Designing a minibinder against a glucose-specific EIIA domain

A histidine on a strand, flanked by hydrophobic side chains and polar loops, marked the site chosen on the PTS system glucose-specific EIIA component (type-1 domain) of Oceanobacillus iheyensis. All structures and binding effects described here were computed, and none was measured.

Target sequence: DPVFAQKMMGEGVAVKPANGEVISPVDGEVKLVFQTKHAIIVEAENNAEILIHIGLDTVNLEGEGFTAHVKDGDIVKVGDKLMSFDIATIEEKATSSITPIIISN

Starting 91-residue minibinder: SPVSRIARIFLSMVDFVEENVKDEEERKEYYAILERFAIDLFYESFDEFEEIMKKKHGIELKPELVEAFKKKKITEENFMEFIELLKKVLQ

A model of the two together, with the target as the first chain:
């Protein structure tokens, strides 16, 4: 969706994942893994909160195709695997696999 | 609280759009996206949001807003009302 790729709703980026894997962009602490695992919030060491939201309208999948590799309270480092997802499932049943990464300071 | 954390992030996105997107047609496109994010981000914490409004602010949510979240489909009018109520979560 070009809107996500070119229109930012805060500091951050939007990516189209190639391999269905979400890794941590920061050292920090997992603050919230959403119950349906379509999104996660990590707090960086500088107290910035980073929302990683997999796809669009993905709450509608009710967890199908998502796997969490961390839980609330876990300490993570840059590059640690946070979640994985089945790209084909998201592209079939949700609106888009575009994954906004939003930084809130 | 989950709803407070999510509200802080979401409202910062709304503020960014209001501060940086001046063209009305472009702003409508951003709001349409934010409407979908509101459902994605607040669906599982909606009960907490409703409880905060009732217990801390004495506000009973309109049935139309409650139904919008149950059906995962929010209207522009309900979305603007949701934004104003969401600010009270952070008060």
């Amino acid at each position: 969706d070009p809107v996500f790729a070119q229109k930012m709703m805060g500091e951050g980026v939007a990516v189209k994942p190639a391999n269905g894997e979400v890794i941590s962009p920061v050292d920090g602490e997992v603050k919230l893994v959403f119950q349906t695992k379509h999104a996660i919030i990590v707090e960086a060491e500088n107290n910035a909160e980073i929302l990683i939201h997999i796809g669009l309208d993905t709450v509608n999948l009710e967890g199908e195709g998502f796997t969490a590799h961390v839980k609330d309270g876990d300490i993570v480092k840059v590059g640690d695997k946070l979640m994985s997802f089945d790209i084909a499932t998201i592209e079939e049943k949700a609106t888009s696999s575009i994954t906004p990464i939003i930084i809130s300071n | 609280s989950p709803v407070s954390r999510i509200a802080r992030i979401f409202l910062s996105m709304v503020d960014f759009v209001e501060e940086n997107v001046k063209d009305e047609e472009e702003r409508k496109e951003y709001y349409a996206i934010l409407e979908r994010f509101a459902i994605d981000l607040f669906y599982e914490s909606f009960d907490e949001f409703e409880e905060i409004m009732k217990k801390k602010h004495g506000i009973e949510l309109k049935p139309e807003l409650v139904e919008a979240f149950k059906k995962k489909k929010i209207t522009e009018e309900n979305f603007m009302e949701f934004i104003e109520l969401l600010k009270k979560v952070l008060q």

In the starting model, binder helix 1 laid I6, I9 and M13 across the target's strands, while its R5 and R8 formed salt bridges with target E49. Helix 2 gathered F37, D40 and L41 around the histidine, target H53. Each design was made from the best one so far, called the parent, and compared with it.

Design 1. S12V, in helix 1, was predicted to diminish binding. Serine had only grazed target M9 and S104, whereas valine rested against S104. Elsewhere, binder V17 left target M9, and binder K72 exchanged its salt bridge with target E62 for a hydrogen bond to N60. A side chain without a hydroxyl may have been a poor partner for the target serine. The parent was kept.

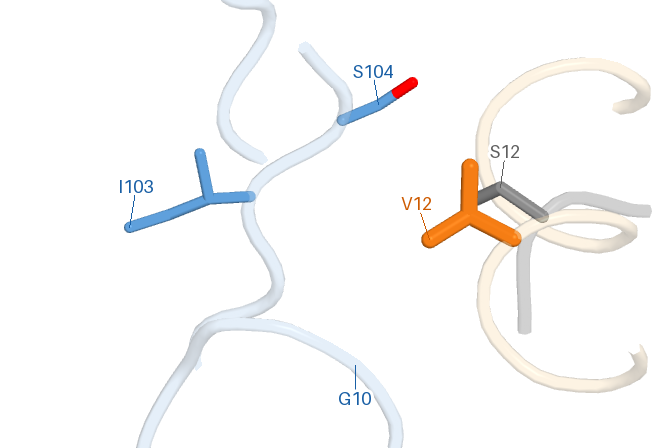
S12V is shown near target G10, I103 and S104, with the old side chain gray, the new one orange and target residues blue. Each close-up shows one of several predicted models, with close polar atoms joined by dashes; the text follows the consensus of the predictions, so the two can differ.

Design 2. With V17F in helix 1 and I39L in helix 2, the modelled interface deteriorated. Valine had touched target M9, but phenylalanine found no stable partner, and position 39 stayed at the fringe of target V59. Binder M13, F16 and Y30 also lost M9, suggesting that the bulky ring disturbed this patch, although neither mutation was tested alone. Both were dropped.

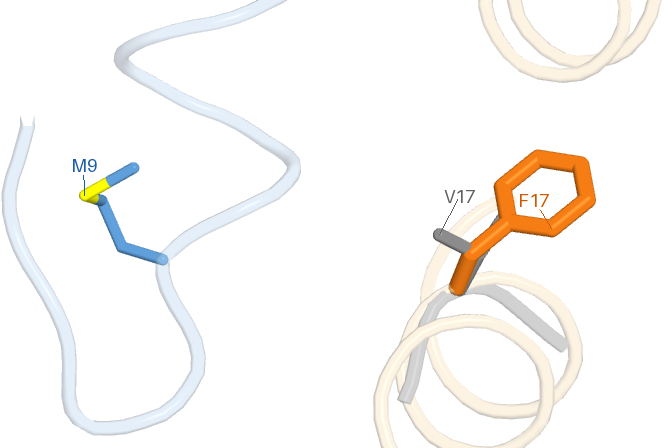
V17F is shown with target M9.

Design 3. D40H, in helix 2, was predicted to be severely damaging. Binder D40 had hydrogen-bonded to target H53 and the backbone of D57, and through its own backbone to H38. The mutant could not be placed reliably on the target. A larger, mostly neutral ring probably could not replace a compact carboxylate in this polar niche, and D40 stayed.

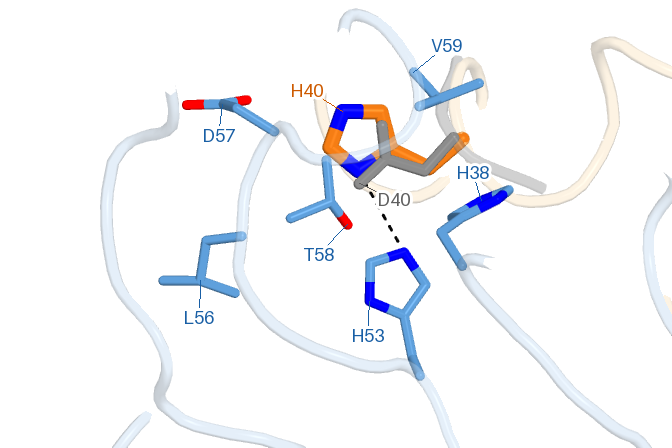
D40H is shown among target H38, H53, L56, D57, T58 and V59.

Design 4. Combining F16M in helix 1 with L41G in helix 2 sharply diminished predicted binding. Binder F16 had covered target M8, M9 and G10, and L41 had nestled against target F34, L51 and H53. No dependable complex emerged. Glycine removes a hydrophobic side chain and tends to loosen helices, making it the likelier cause. The pair was discarded.

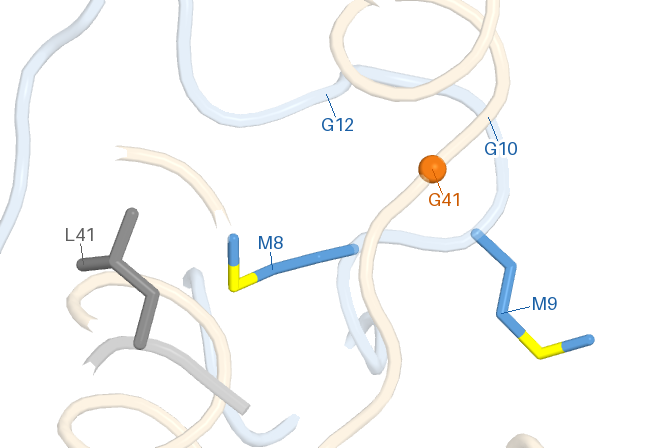
L41G is shown with the old binder laid onto the new pose, alongside target M8, M9, G10 and G12.

Design 5. With S12T in helix 1 and R36H in helix 2, the modelled interface improved. Threonine made a hydrogen bond to target S104 that serine had not. Histidine kept arginine's contact with target L56 and replaced its salt bridge to D57 with a hydrogen bond, while binder D40 gained a bond to the backbone of target T58. Threonine, shaped like valine but bearing a hydroxyl, plausibly suited S104, though the credit could not be divided. This became the parent.

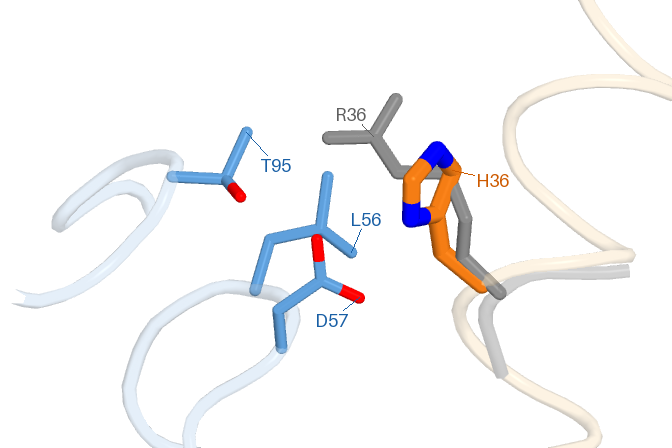
R36H is shown beside target L56, D57 and T95.

Design 6. P2N in helix 1 and Y30R in helix 2 were together predicted to boost binding greatly. Asparagine settled against target L32, which proline had hardly reached. Tyrosine had lain against target V3, K7 and M9; arginine contacted K7 and M8 and hydrogen-bonded to the K7 backbone, despite the neighboring positive charge. Either that bond or a better-seated start to helix 1 could have helped. Both mutations were carried forward.

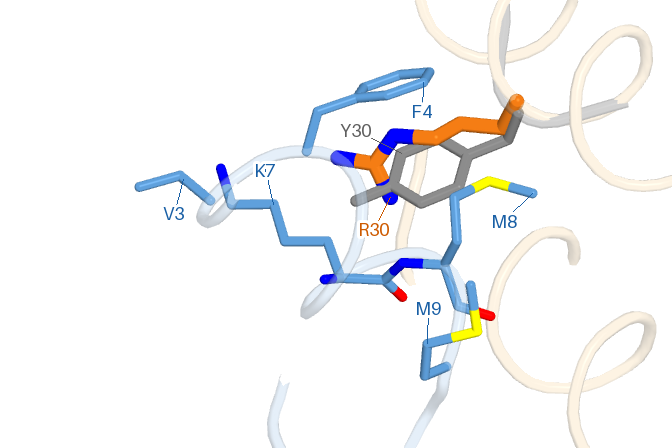
Y30R is shown with target V3, F4, K7, M8 and M9.

Design 7. I33F, in helix 2, was predicted to be damaging. Isoleucine had fitted against target F4 and M8, whereas phenylalanine met E11 and L56. The hydrogen bonds from binder T12 to target S104 and from binder R30 to target K7 disappeared, although R30 found the target's M9 backbone. The ring may have been too large for the original space, and I33 was retained.

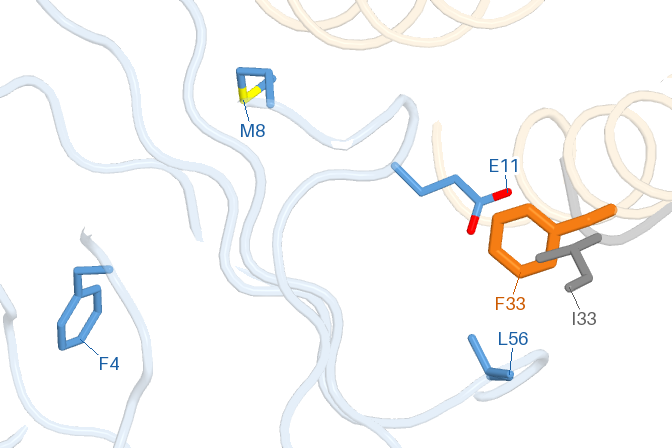
I33F is shown among target F4, M8, E11 and L56.

Design 8. After D40V in helix 2 and K72H in a loop, the modelled interface deteriorated drastically. The parent's D40 had bonded to target H38, H53 and the backbone of D57, T58 and V59, and its K72 had paired with target E62. No trustworthy pose remained. Valine's side chain cannot accept hydrogen bonds, so this result, like design 3, pointed to the missing carboxylate. Neither mutation was kept.

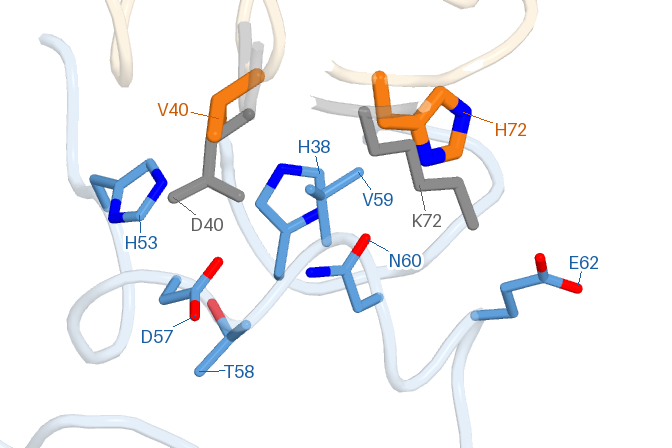
D40V and K72H are shown with target H38, H53, D57, T58, V59, N60 and E62.

Design 9. Y43T, in helix 2, was predicted to be tolerated, with no clear gain. Threonine touched target V59 as tyrosine had, suggesting that this contact needed no aromatic ring. A salt bridge appeared between binder E29 and target K7, while that between binder K72 and target E62 vanished. The parent stood.

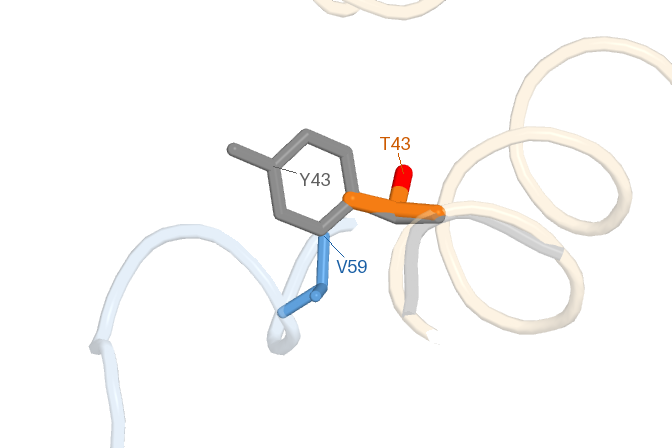
Y43T is shown beside target V59.

Design 10. F16M in helix 1 and the loop mutation K72R slightly improved the modelled interface. Methionine contacted target M9 and E11 in place of phenylalanine's K7, M8 and G10. Arginine preserved the salt bridge to target E62 and added a hydrogen bond to N60, perhaps because its broad charged tip could reach both. The pair entered the parent, and methionine's acceptability here further implicated L41G in design 4.

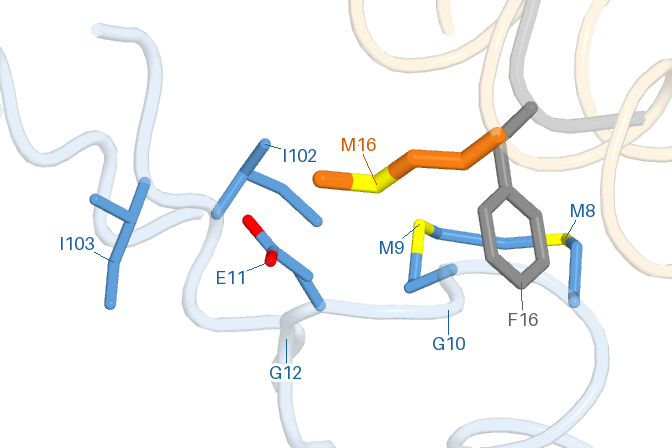
F16M is shown with target M8, M9, G10, E11, G12, I102 and I103.

Design 11. R30A, in helix 2, was predicted to be advantageous. In this parent, arginine touched only target M8 and no longer bonded to the K7 backbone. Alanine sat against target F4 instead. A small, helix-favoring residue probably suited this hydrophobic patch better than a long charged one, which also cautioned against crediting arginine's hydrogen bond for design 6. A30 was adopted.

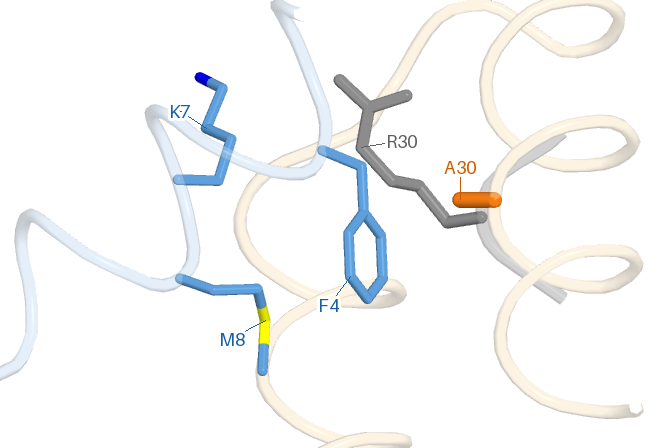
R30A is shown near target F4, K7 and M8.

Design 12. N20W in helix 1 and I39V in helix 2 left predicted binding essentially unchanged. Asparagine had merely brushed target K7, whereas tryptophan spread over K7, M8, E11 and V13. Position 39 still scarcely reached target V59. Binder T12 lost its hydrogen bond to target S104, possibly offsetting the added packing. The parent was retained.

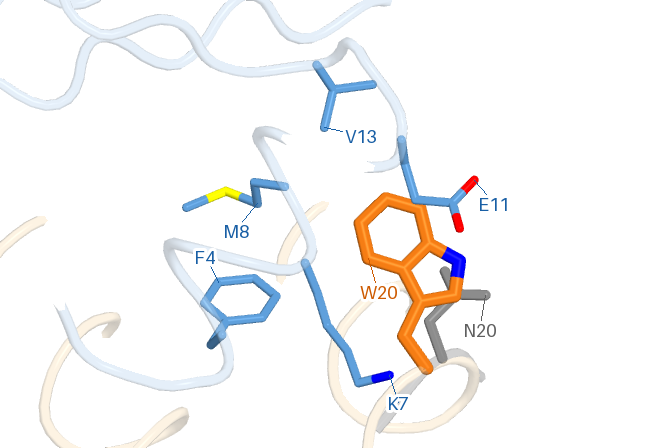
N20W is shown with target F4, K7, M8, E11 and V13.

Design 13. N2V and M13W, both in helix 1, were predicted to be tolerated without benefit. Valine maintained the contact with target L32. Tryptophan kept methionine's contact with target I102, added M8 and P100, and hydrogen-bonded to the M8 backbone. Losses elsewhere, including the bond from binder R72 to target N60, may have cancelled those gains. Neither mutation was carried forward.

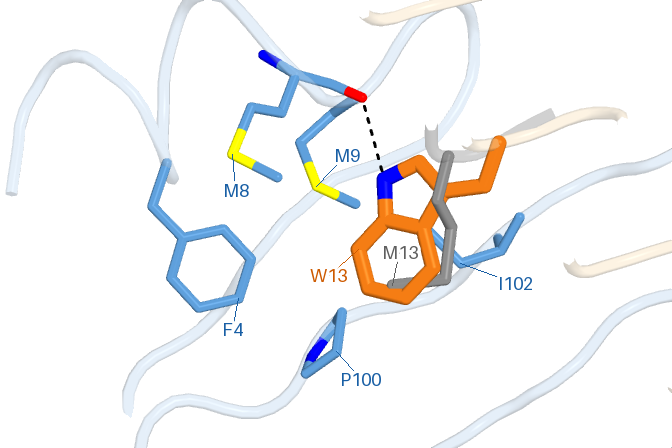
M13W is shown among target F4, M8, M9, P100 and I102.

Design 14. Pairing N20Y in helix 1 with E26V in helix 2 was predicted to diminish binding. Both original residues had been peripheral. Tyrosine now met target G10 and valine met target K7, while binder R72 lost its bond to target N60. Removing a negative charge near K7 may have been costly, but the contacts did not single out a cause. The parent remained.

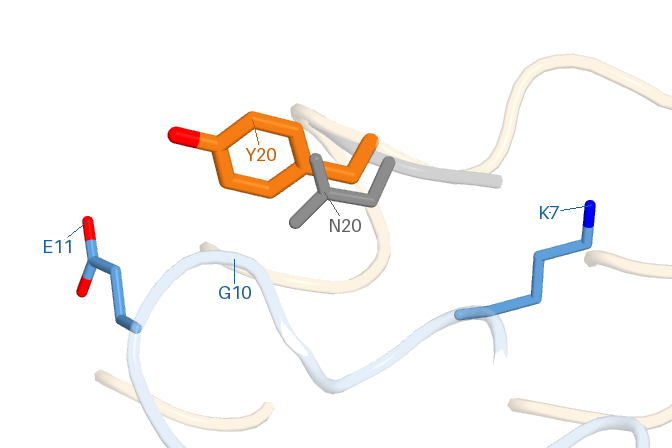
N20Y is shown near target K7, G10 and E11.

Design 15. M13Y, in helix 1, made the modelled interface deteriorate sharply. Tyrosine retained target I102 and added F4 and M8, but binder H36 and F37 both lost target L56. Size alone was an unlikely explanation, since tryptophan had been tolerated alongside N2V. Tyrosine lacked tryptophan's bond to the target backbone, and its shape or hydroxyl may have unsettled the packing around helix 2. It was rejected.

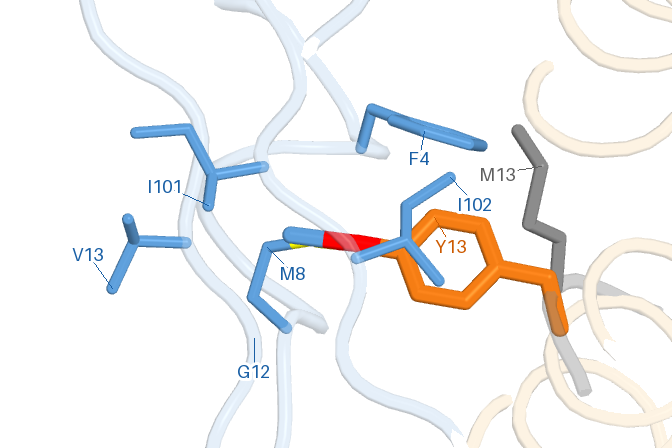
M13Y is shown with target F4, M8, G12, V13, I101 and I102.

The best design overall was design 11, which differed from the start by P2N, S12T, F16M, Y30A, R36H and K72R. Its interface was modelled with confidence and was predicted to be far better than the starting one.

Final sequence: SNVSRIARIFLTMVDMVEENVKDEEERKEAYAILEHFAIDLFYESFDEFEEIMKKKHGIELKPELVEAFKKRKITEENFMEFIELLKKVLQ

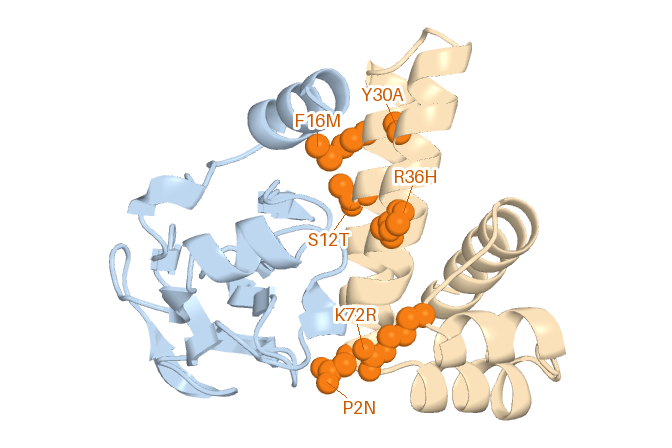
The final complex is shown with the target pale blue, the binder pale orange and the side chains that differ from the start as orange spheres.

Taken together, the predictions favored a binder with aspartate at position 40, hydrogen-bonded to target H53 and the backbone from D57 to V59. Around it lay hydrophobic binder residues: L41 against target F34 and L51, and I33 and F37 against target F4 and L56. Alanine was preferred to arginine at binder position 30, beside target F4, and methionine served at position 13, over target I102.

At the rim, the favored designs offered polar partners: binder T12 for target S104, H36 for target D57, and R72 for target N60 and E62. Like binder N2 and M16, each arrived with a second mutation, so its individual value remained uncertain. The salt bridges from binder R5 and R8 to target E49 persisted but were never tested. The predictions disfavored replacing binder D40, as well as valine at 12, tyrosine at 13, phenylalanine at 33 and probably glycine at 41. Overall they favored a snug fit around an intact polar anchor, and no design that introduced phenylalanine, tyrosine or tryptophan improved on its parent.